The binder covered a mixed surface of a DUF2794 domain-containing protein: a helical face bearing both hydrophobic and basic side chains, neighboring strands with accessible backbone and an aspartate, and the loops around them.

Target sequence: MNMSPPSPFSAGQAPTQVAFDRREMAVILGLYGRMVAAGEWRDYGISMLSDMAVFSVFRRTAEHPLYRIEKRPRLRNRQGMYAVVGMDGQVLKRGQDLTSVLRVLERKLIRVVRPD

The starting design was an antibody Fv with a heavy chain (HC) and a light chain (LC): VH: QVQLVESGGGVVQPGRSLRLSCAASGFTFSSYAMHWVRQAPGKGLEWVAVIFSDGNGSYSVDSVKGRFTISRDNSKNTLFLQMNSLRAEDTAVYYCAKNKGPVSITGAMDVWGQGTTVTVSS VL: QSVLTQPPSVSAAPGQKVTISCSGSSSNLRYHAASWYQQLPGTAPKLLIYDNNKRPSGIPDRFSGSKSGTSTTLGITGLQTGDEADYYCGTLDISLVAIVFGGGTKLTVL

Modelled complex:
Amino acid sequence: MNMSPPSPFSAGQAPTQVAFDRREMAVILGLYGRMVAAGEWRDYGISMLSDMAVFSVFRRTAEHPLYRIEKRPRLRNRQGMYAVVGMDGQVLKRGQDLTSVLRVLERKLIRVVRPD
Amino acid sequence: QVQLVESGGGVVQPGRSLRLSCAASGFTFSSYAMHWVRQAPGKGLEWVAVIFSDGNGSYSVDSVKGRFTISRDNSKNTLFLQMNSLRAEDTAVYYCAKNKGPVSITGAMDVWGQGTTVTVSS
Amino acid sequence: QSVLTQPPSVSAAPGQKVTISCSGSSSNLRYHAASWYQQLPGTAPKLLIYDNNKRPSGIPDRFSGSKSGTSTTLGITGLQTGDEADYYCGTLDISLVAIVFGGGTKLTVL
Repeated sequence: MNMSPPSPFSAGQAPTQVAFDRREMAVILGLYGRMVAAGEWRDYGISMLSDMAVFSVFRRTAEHPLYRIEKRPRLRNRQGMYAVVGMDGQVLKRGQDLTSVLRVLERKLIRVVRPD
Repeated sequence: QVQLVESGGGVVQPGRSLRLSCAASGFTFSSYAMHWVRQAPGKGLEWVAVIFSDGNGSYSVDSVKGRFTISRDNSKNTLFLQMNSLRAEDTAVYYCAKNKGPVSITGAMDVWGQGTTVTVSS
Repeated sequence: QSVLTQPPSVSAAPGQKVTISCSGSSSNLRYHAASWYQQLPGTAPKLLIYDNNKRPSGIPDRFSGSKSGTSTTLGITGLQTGDEADYYCGTLDISLVAIVFGGGTKLTVL
């Protein structure tokens, strides 16, 4: 049973929190690693709330996030449970397939392609 | 001075439980992800689990999933590892370690405790 | 078996230089930061290198790190007998969603 916003460290009552599963985390961290290697991102944070999980991406620690990657299970039968949200709160992409939704961020990835 | 002190280790029979504690001081505990790492006798380091700074979310190595639970009490600056259904292969020194950066688990572990020993034998 | 591969041992004389290699894969060292740890006999590990090549405060500059492709290397110059220890590389592995360490390298200073 989930208490009225319990301390995240409470034992006994098992609050239902939305989390990224292992497969979702592998996809997100794979993108994150490539973006860090490309110099675009520096840090991240994760929040697991009653209605969503959020992976926040930062250019610098303690700044406003550049992007948020959200999982909202209530939307799985509507517009899709995964979204990328920009700095100003705009949804850049929403959908049912995490890898597909994250492509909006992969287009920003600088990749060295030998032009010569 | 940043310090981590583990306790709760001991000798137990297979199938039994132990709860490890790690008391933290000298830094803002609630701002950092925390790790457990173990080392079997004569062996290398094996990462066990991480818990994020607010206690929402954790990940663990497959060999302990379903048996070990990492948790934290930020009001008491304490990290925990509840170890159930212990097996002989869980015999190790258990270290708690502070994530270097306040947020990401892709950083390094910059402060380690002295470790507490868990021996699982019949 | 370790996801990250290190030589089991290396040795060199006092004052010399040694390097310790650590090989990984595209699921770890290719895109994720490497760290290095020193473990003196009977003690807890101590961070030597983070973010591939950065030293924490208090680590002398004779310790260095680098990363290229899927490999990272720890360099130690001006070897001292107090450098005899086990050395571990570490990083994030995305296929395991876990921190992984190398098997460790025992450094002997002869």

Binder residues carry the prefix HC or LC and are numbered sequentially along each chain; residues without a prefix belong to the target. Every structure, and every gain, loss or lack of change, was estimated by computation rather than measured.

In the starting model, the second HC binding loop lay against target I46 and M48, and the third ran along D43, Y44 and G45. The LC covered the helical face from R22 to R34. Each candidate was made from, and compared with, the current lead, initially this starting design.

HC N56D was computed to be strongly unfavorable. The asparagine, in CDR-H2, had hydrogen-bonded to target Q17 and to the backbone of M48, and had rested against M48. Aspartate has a similar shape but is charged and lacks a side-chain hydrogen-bond donor, either of which may have suited the site poorly. The candidate could not be placed reliably on the target, so its contacts were unknown.

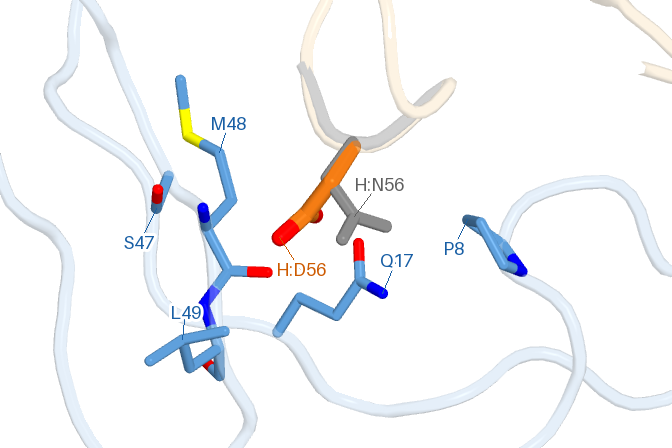
HC N56D laid onto the earlier design's pose near target Q17 and M48, with the old side chain in gray, the new one in orange and target residues in blue. Dashes in these pictures mark polar contacts in a single prediction; the text follows the consensus of the predictions, so the two can differ.

The adjacent swap, HC G55V, was predicted to be harmful. The glycine had made no consistent contact with the target, and the valine candidate gave no dependable bound model, so contacts did not explain the result. Glycine permits backbone angles that valine disfavors, and the loop may have needed that freedom.

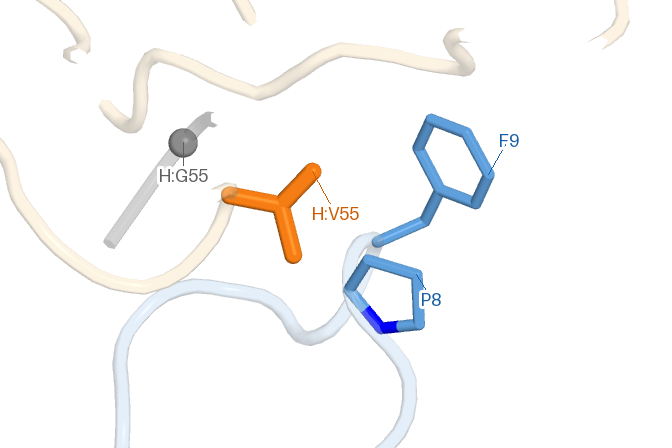
HC G55V with target P8 and F9.

In CDR-H3, HC V103R was expected to enhance affinity, and this candidate became the current lead. Valine had lain against target Y44 and G45. Arginine kept the G45 contact, reached F58, formed a salt bridge with D43 and hydrogen-bonded to the backbone of T61. The binder shifted, adding a hydrogen bond between the backbones of HC S104 and target Y44, while HC T106 parted from target Y32. A long, positively charged side chain appeared to suit a site offering an acid, an aromatic ring and backbone acceptors together.

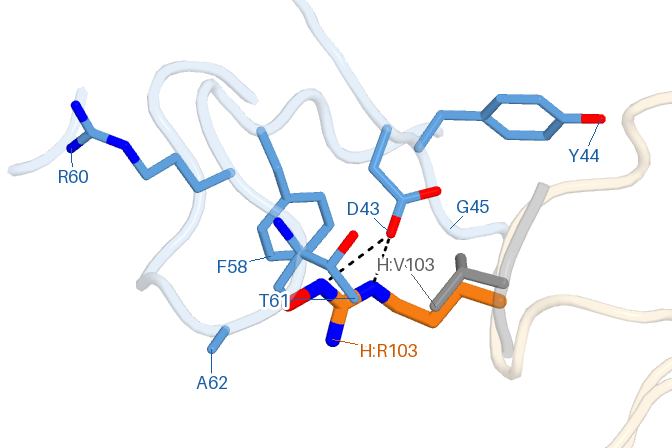
HC V103R among target D43, Y44, G45, F58 and T61.

HC G57W was computed to be unfavorable. This CDR-H2 glycine had only grazed target M48, whereas tryptophan spread over A19, F20, M25, I46 and M48. However, the binder moved: HC Y59 lost its packing with M48, LC V97 lost M25, and HC K65 came near the similarly charged target R22. The ring probably gained its contacts at the expense of the surrounding fit.

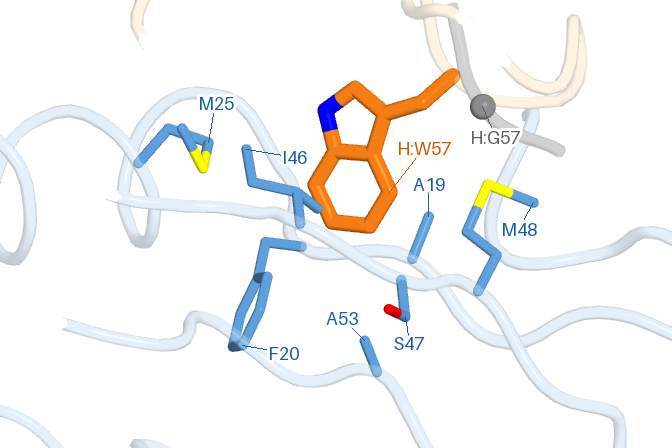
HC G57W with target A19, F20, M25, I46 and M48.

A reduction in affinity was expected for HC F52E, also in CDR-H2. Phenylalanine had covered the hydrophobic target pair I46 and M48, while glutamate made only glancing contact with Y44, G45 and I46. New contacts elsewhere, including a backbone hydrogen bond between HC N56 and target M48, did not compensate, and HC R103 lost contact with G45. The likely cost was the exchange of nonpolar packing for a charge without a partner.

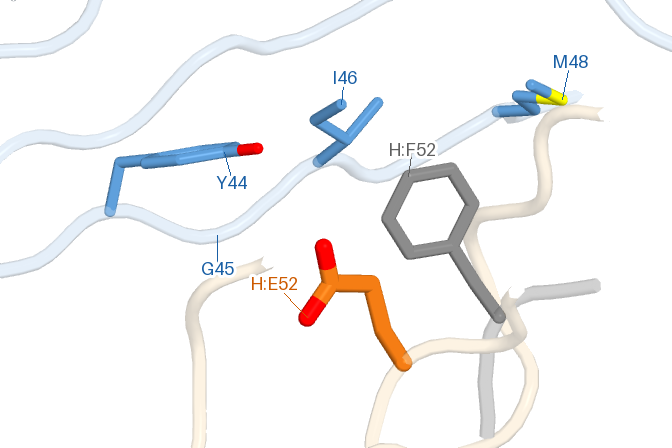
HC F52E beside target Y44, G45, I46 and M48.

HC R103A was predicted to be harmful. Alanine merely brushed target Y44 and G45, giving up the D43 salt bridge, the F58 packing and the hydrogen bond to T61. As the binder shifted, HC T106 regained target Y32, but HC S104 lost its backbone hydrogen bonds to D43 and Y44. This suggested that arginine both supplied contacts of its own and helped seat the loop along the target strand.

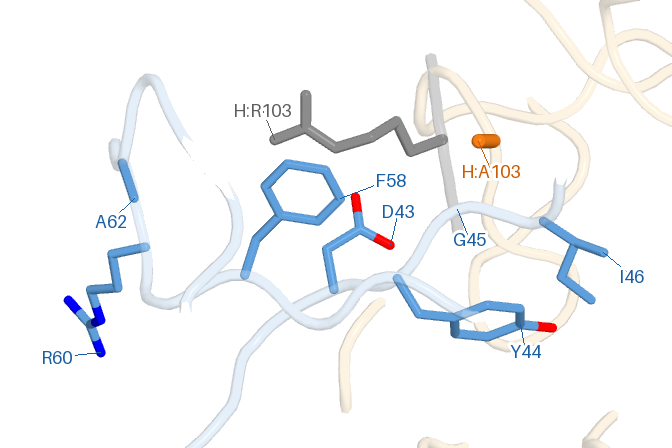
HC R103A with target D43, Y44, G45 and F58.

HC F52L was computed to be strongly favorable and joined HC V103R in the current lead. Leucine packed against the same target residues as phenylalanine, I46 and M48. Elsewhere, HC S104 gained a hydrogen bond to the backbone of Y44, and the backbone of LC S95 gained one to R22. The unchanged local partners did not explain so large an effect. Taken with the glutamate result, it suggested that the site preferred a nonpolar side chain, and that a smaller, branched one allowed a better fit than a flat ring.

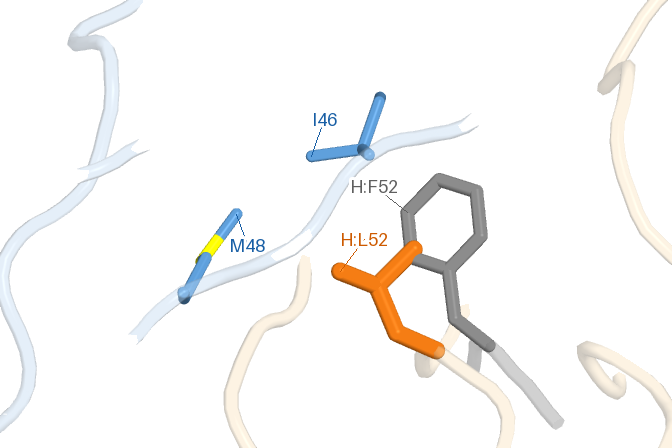
HC F52L against target I46 and M48.

In CDR-L3, LC L92P was expected to reduce affinity. Leucine had rested on target L29 of the helical face, and proline kept no stable contact. The binder moved, and although HC T106 gained hydrogen bonds to Y44, HC R103 lost packing with D43 and HC S104 lost its hydrogen bonds to that residue. Proline removed a hydrophobic contact, and its constrained backbone may also have reshaped the loop.

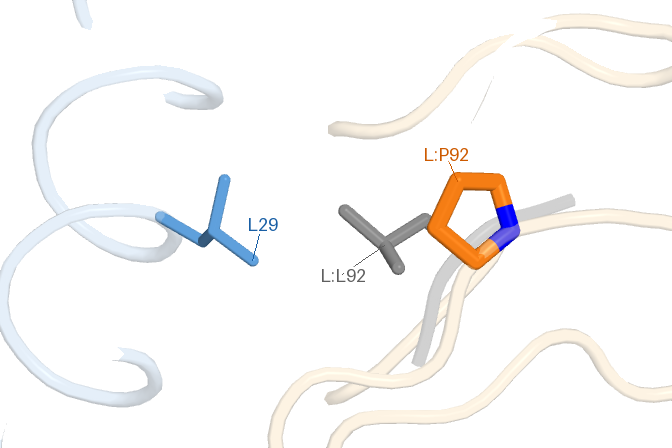
LC L92P with target L29.

The CDR-H3 swap HC T106F was predicted to be helpful and was carried forward. In the preceding lead, threonine had no persistent target contact. Phenylalanine reached L29, and its backbone hydrogen-bonded to Y44. An accompanying shift brought HC I105 against I46, but cost HC S104 hydrogen bonds to D43 and Y44 and put HC K65 near the positive charge of R22. The added hydrophobic packing plausibly outweighed these penalties.

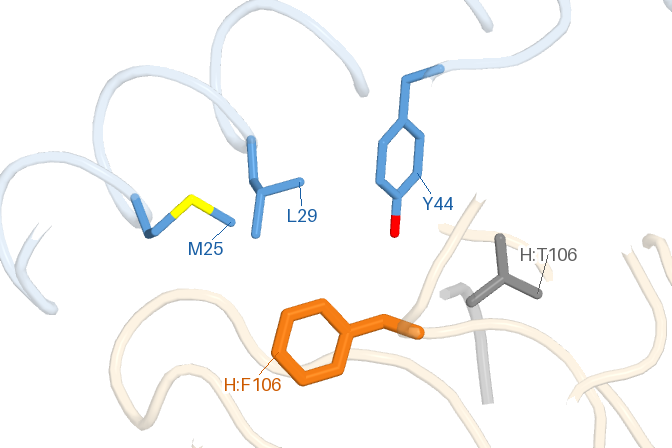
HC T106F near target M25, L29 and Y44.

LC V97D was expected to reduce affinity sharply. The valine, in CDR-L3, had sat against target R22 and A26; no trustworthy bound arrangement emerged for aspartate. An acid beside an arginine might look attractive, but valine had been providing close nonpolar packing. Burying a carboxylate there was probably costly, although no modelled contacts were available to confirm this.

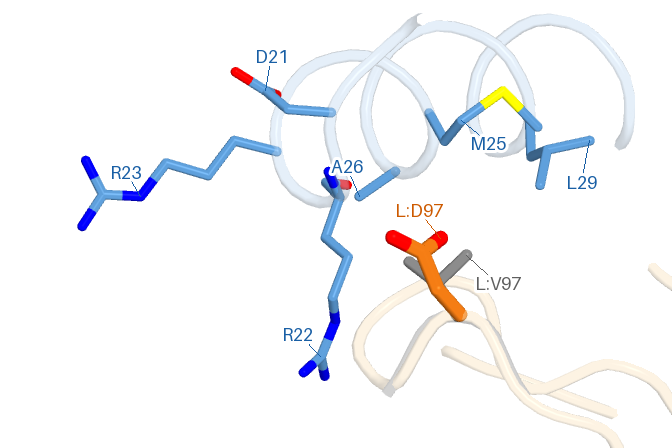
LC V97D laid onto the earlier design's pose, with target R22, M25, A26 and L29.

HC N56M was predicted to be harmless but offered no advantage, so the current lead was kept. By this stage the asparagine simply packed against target Q17, without its initial hydrogen bonds, and methionine lightly touched Q17 and M48. The amide thus appeared dispensable here. Charge may have been the problem with aspartate at this position, though that swap was made in a different background.

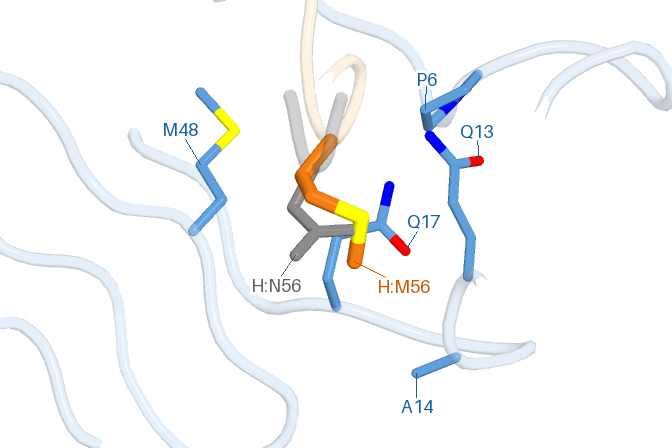
HC N56M with target Q13, Q17 and M48.

HC R103V, which restored the starting residue, was computed to be unfavorable. Valine still packed against target D43, Y44 and F58, but could not reproduce arginine's salt bridge to D43 or its hydrogen bonds to the backbones of R60 and T61. An added contact between LC V97 and target M25 did not make up the difference. As with alanine, the result pointed to the value of arginine's reach and polar tip.

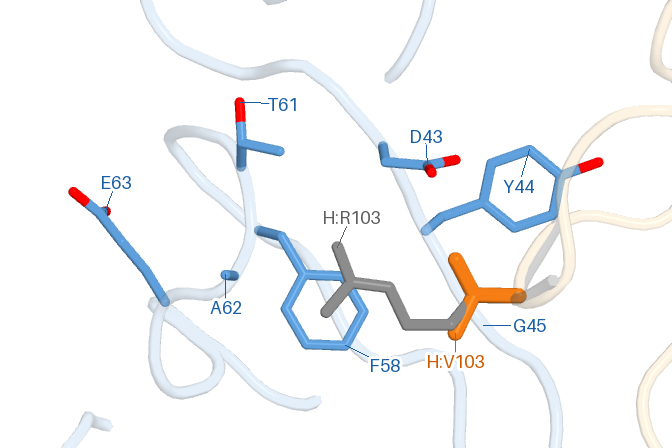
HC R103V among target D43, Y44, F58 and T61.

For LC V97W, the predicted effect was severely harmful. Tryptophan retained target R22 and reached M25 and L29, but lost valine's contact with A26. LC I94 lost its own packing with L29, and HC R103 no longer packed against T61. The large ring may have crowded its neighbor off the helix. Together with the aspartate result, this implied a position suited to a compact, nonpolar residue.

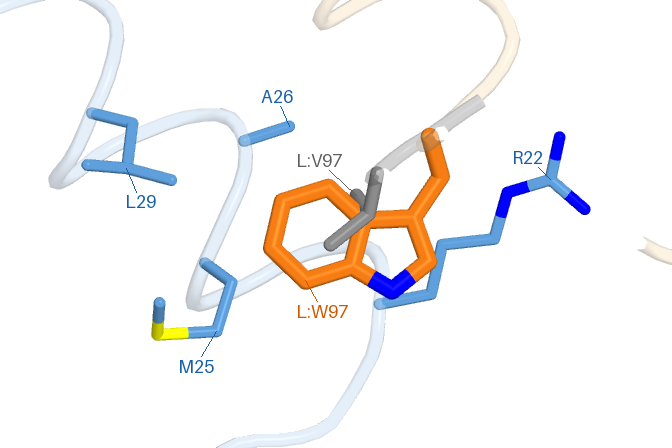
LC V97W against target R22, M25, A26 and L29.

In CDR-L1, LC H32W was computed to be neutral and was not adopted. Histidine had only skimmed target L29 and G33. Tryptophan packed against L29, Y32, G33 and Y44 and hydrogen-bonded to the L29 backbone. The binder shifted, with LC V97 gaining M25 and HC R103 losing its packing with T61. The contacts did not clearly explain why this broader footprint brought no benefit.

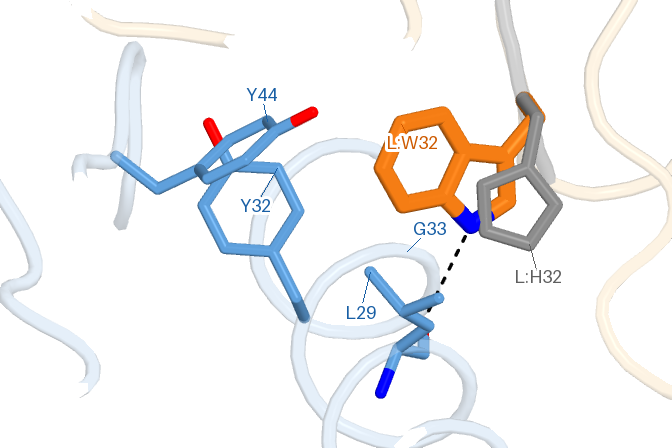
LC H32W with target L29, Y32, G33 and Y44.

LC K54E was expected to leave affinity about the same, and the current lead stood. Neither lysine nor glutamate at this CDR-L2 position held a steady contact with the target, which probably explained the tolerance of a charge reversal. HC R103 lost its packing with T61 without evident cost.

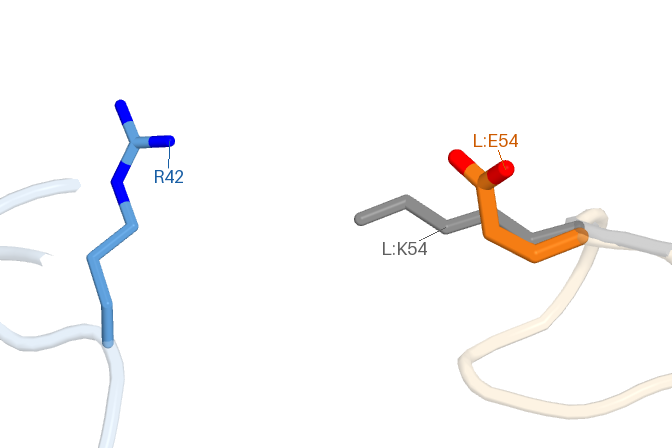
LC K54E with target R42.

The best design overall was HC F52L/V103R/T106F with an unchanged LC. It was computed to be far more favorable than the start, and its interface was predicted with confidence.

Final sequence: VH: QVQLVESGGGVVQPGRSLRLSCAASGFTFSSYAMHWVRQAPGKGLEWVAVILSDGNGSYSVDSVKGRFTISRDNSKNTLFLQMNSLRAEDTAVYYCAKNKGPRSIFGAMDVWGQGTTVTVSS VL: QSVLTQPPSVSAAPGQKVTISCSGSSSNLRYHAASWYQQLPGTAPKLLIYDNNKRPSGIPDRFSGSKSGTSTTLGITGLQTGDEADYYCGTLDISLVAIVFGGGTKLTVL

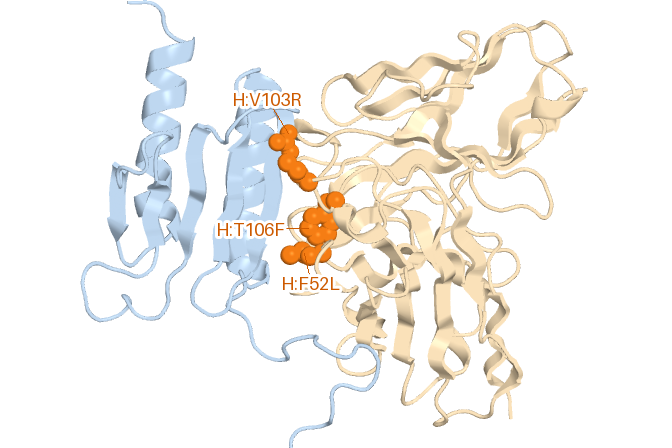
The whole final complex, with the target in pale blue, the binder in pale orange and the side chains of HC F52L/V103R/T106F as orange spheres.

Overall, the predictions favored a binder that joined a charged anchor to well-sized hydrophobic side chains. On the target strands, they favored arginine at HC 103, paired with D43 and bonded to the R60 and T61 backbones, and leucine at HC 52 over I46 and M48. On the helical face, they favored phenylalanine at HC 106 and leucine at LC 92 against L29, with compact valine at LC 97 against R22 and A26. Other modelled contacts went untested: backbone hydrogen bonds from HC S104 and HC I105 to Y44, HC Y59 on M25 and M48, the HC D62 salt bridge with R22, LC Y31 and LC I94 on the helix, and the HC framework around target F9.

The predictions argued against acids at HC 52, HC 56 and LC 97, short nonpolar residues at HC 103, proline at LC 92, and bulkier replacements for the glycines at HC 55 and HC 57. They also gave no reward for contact alone: tryptophan touched more of the target at HC 57, LC 32 and LC 97, yet improved predicted affinity at none of them.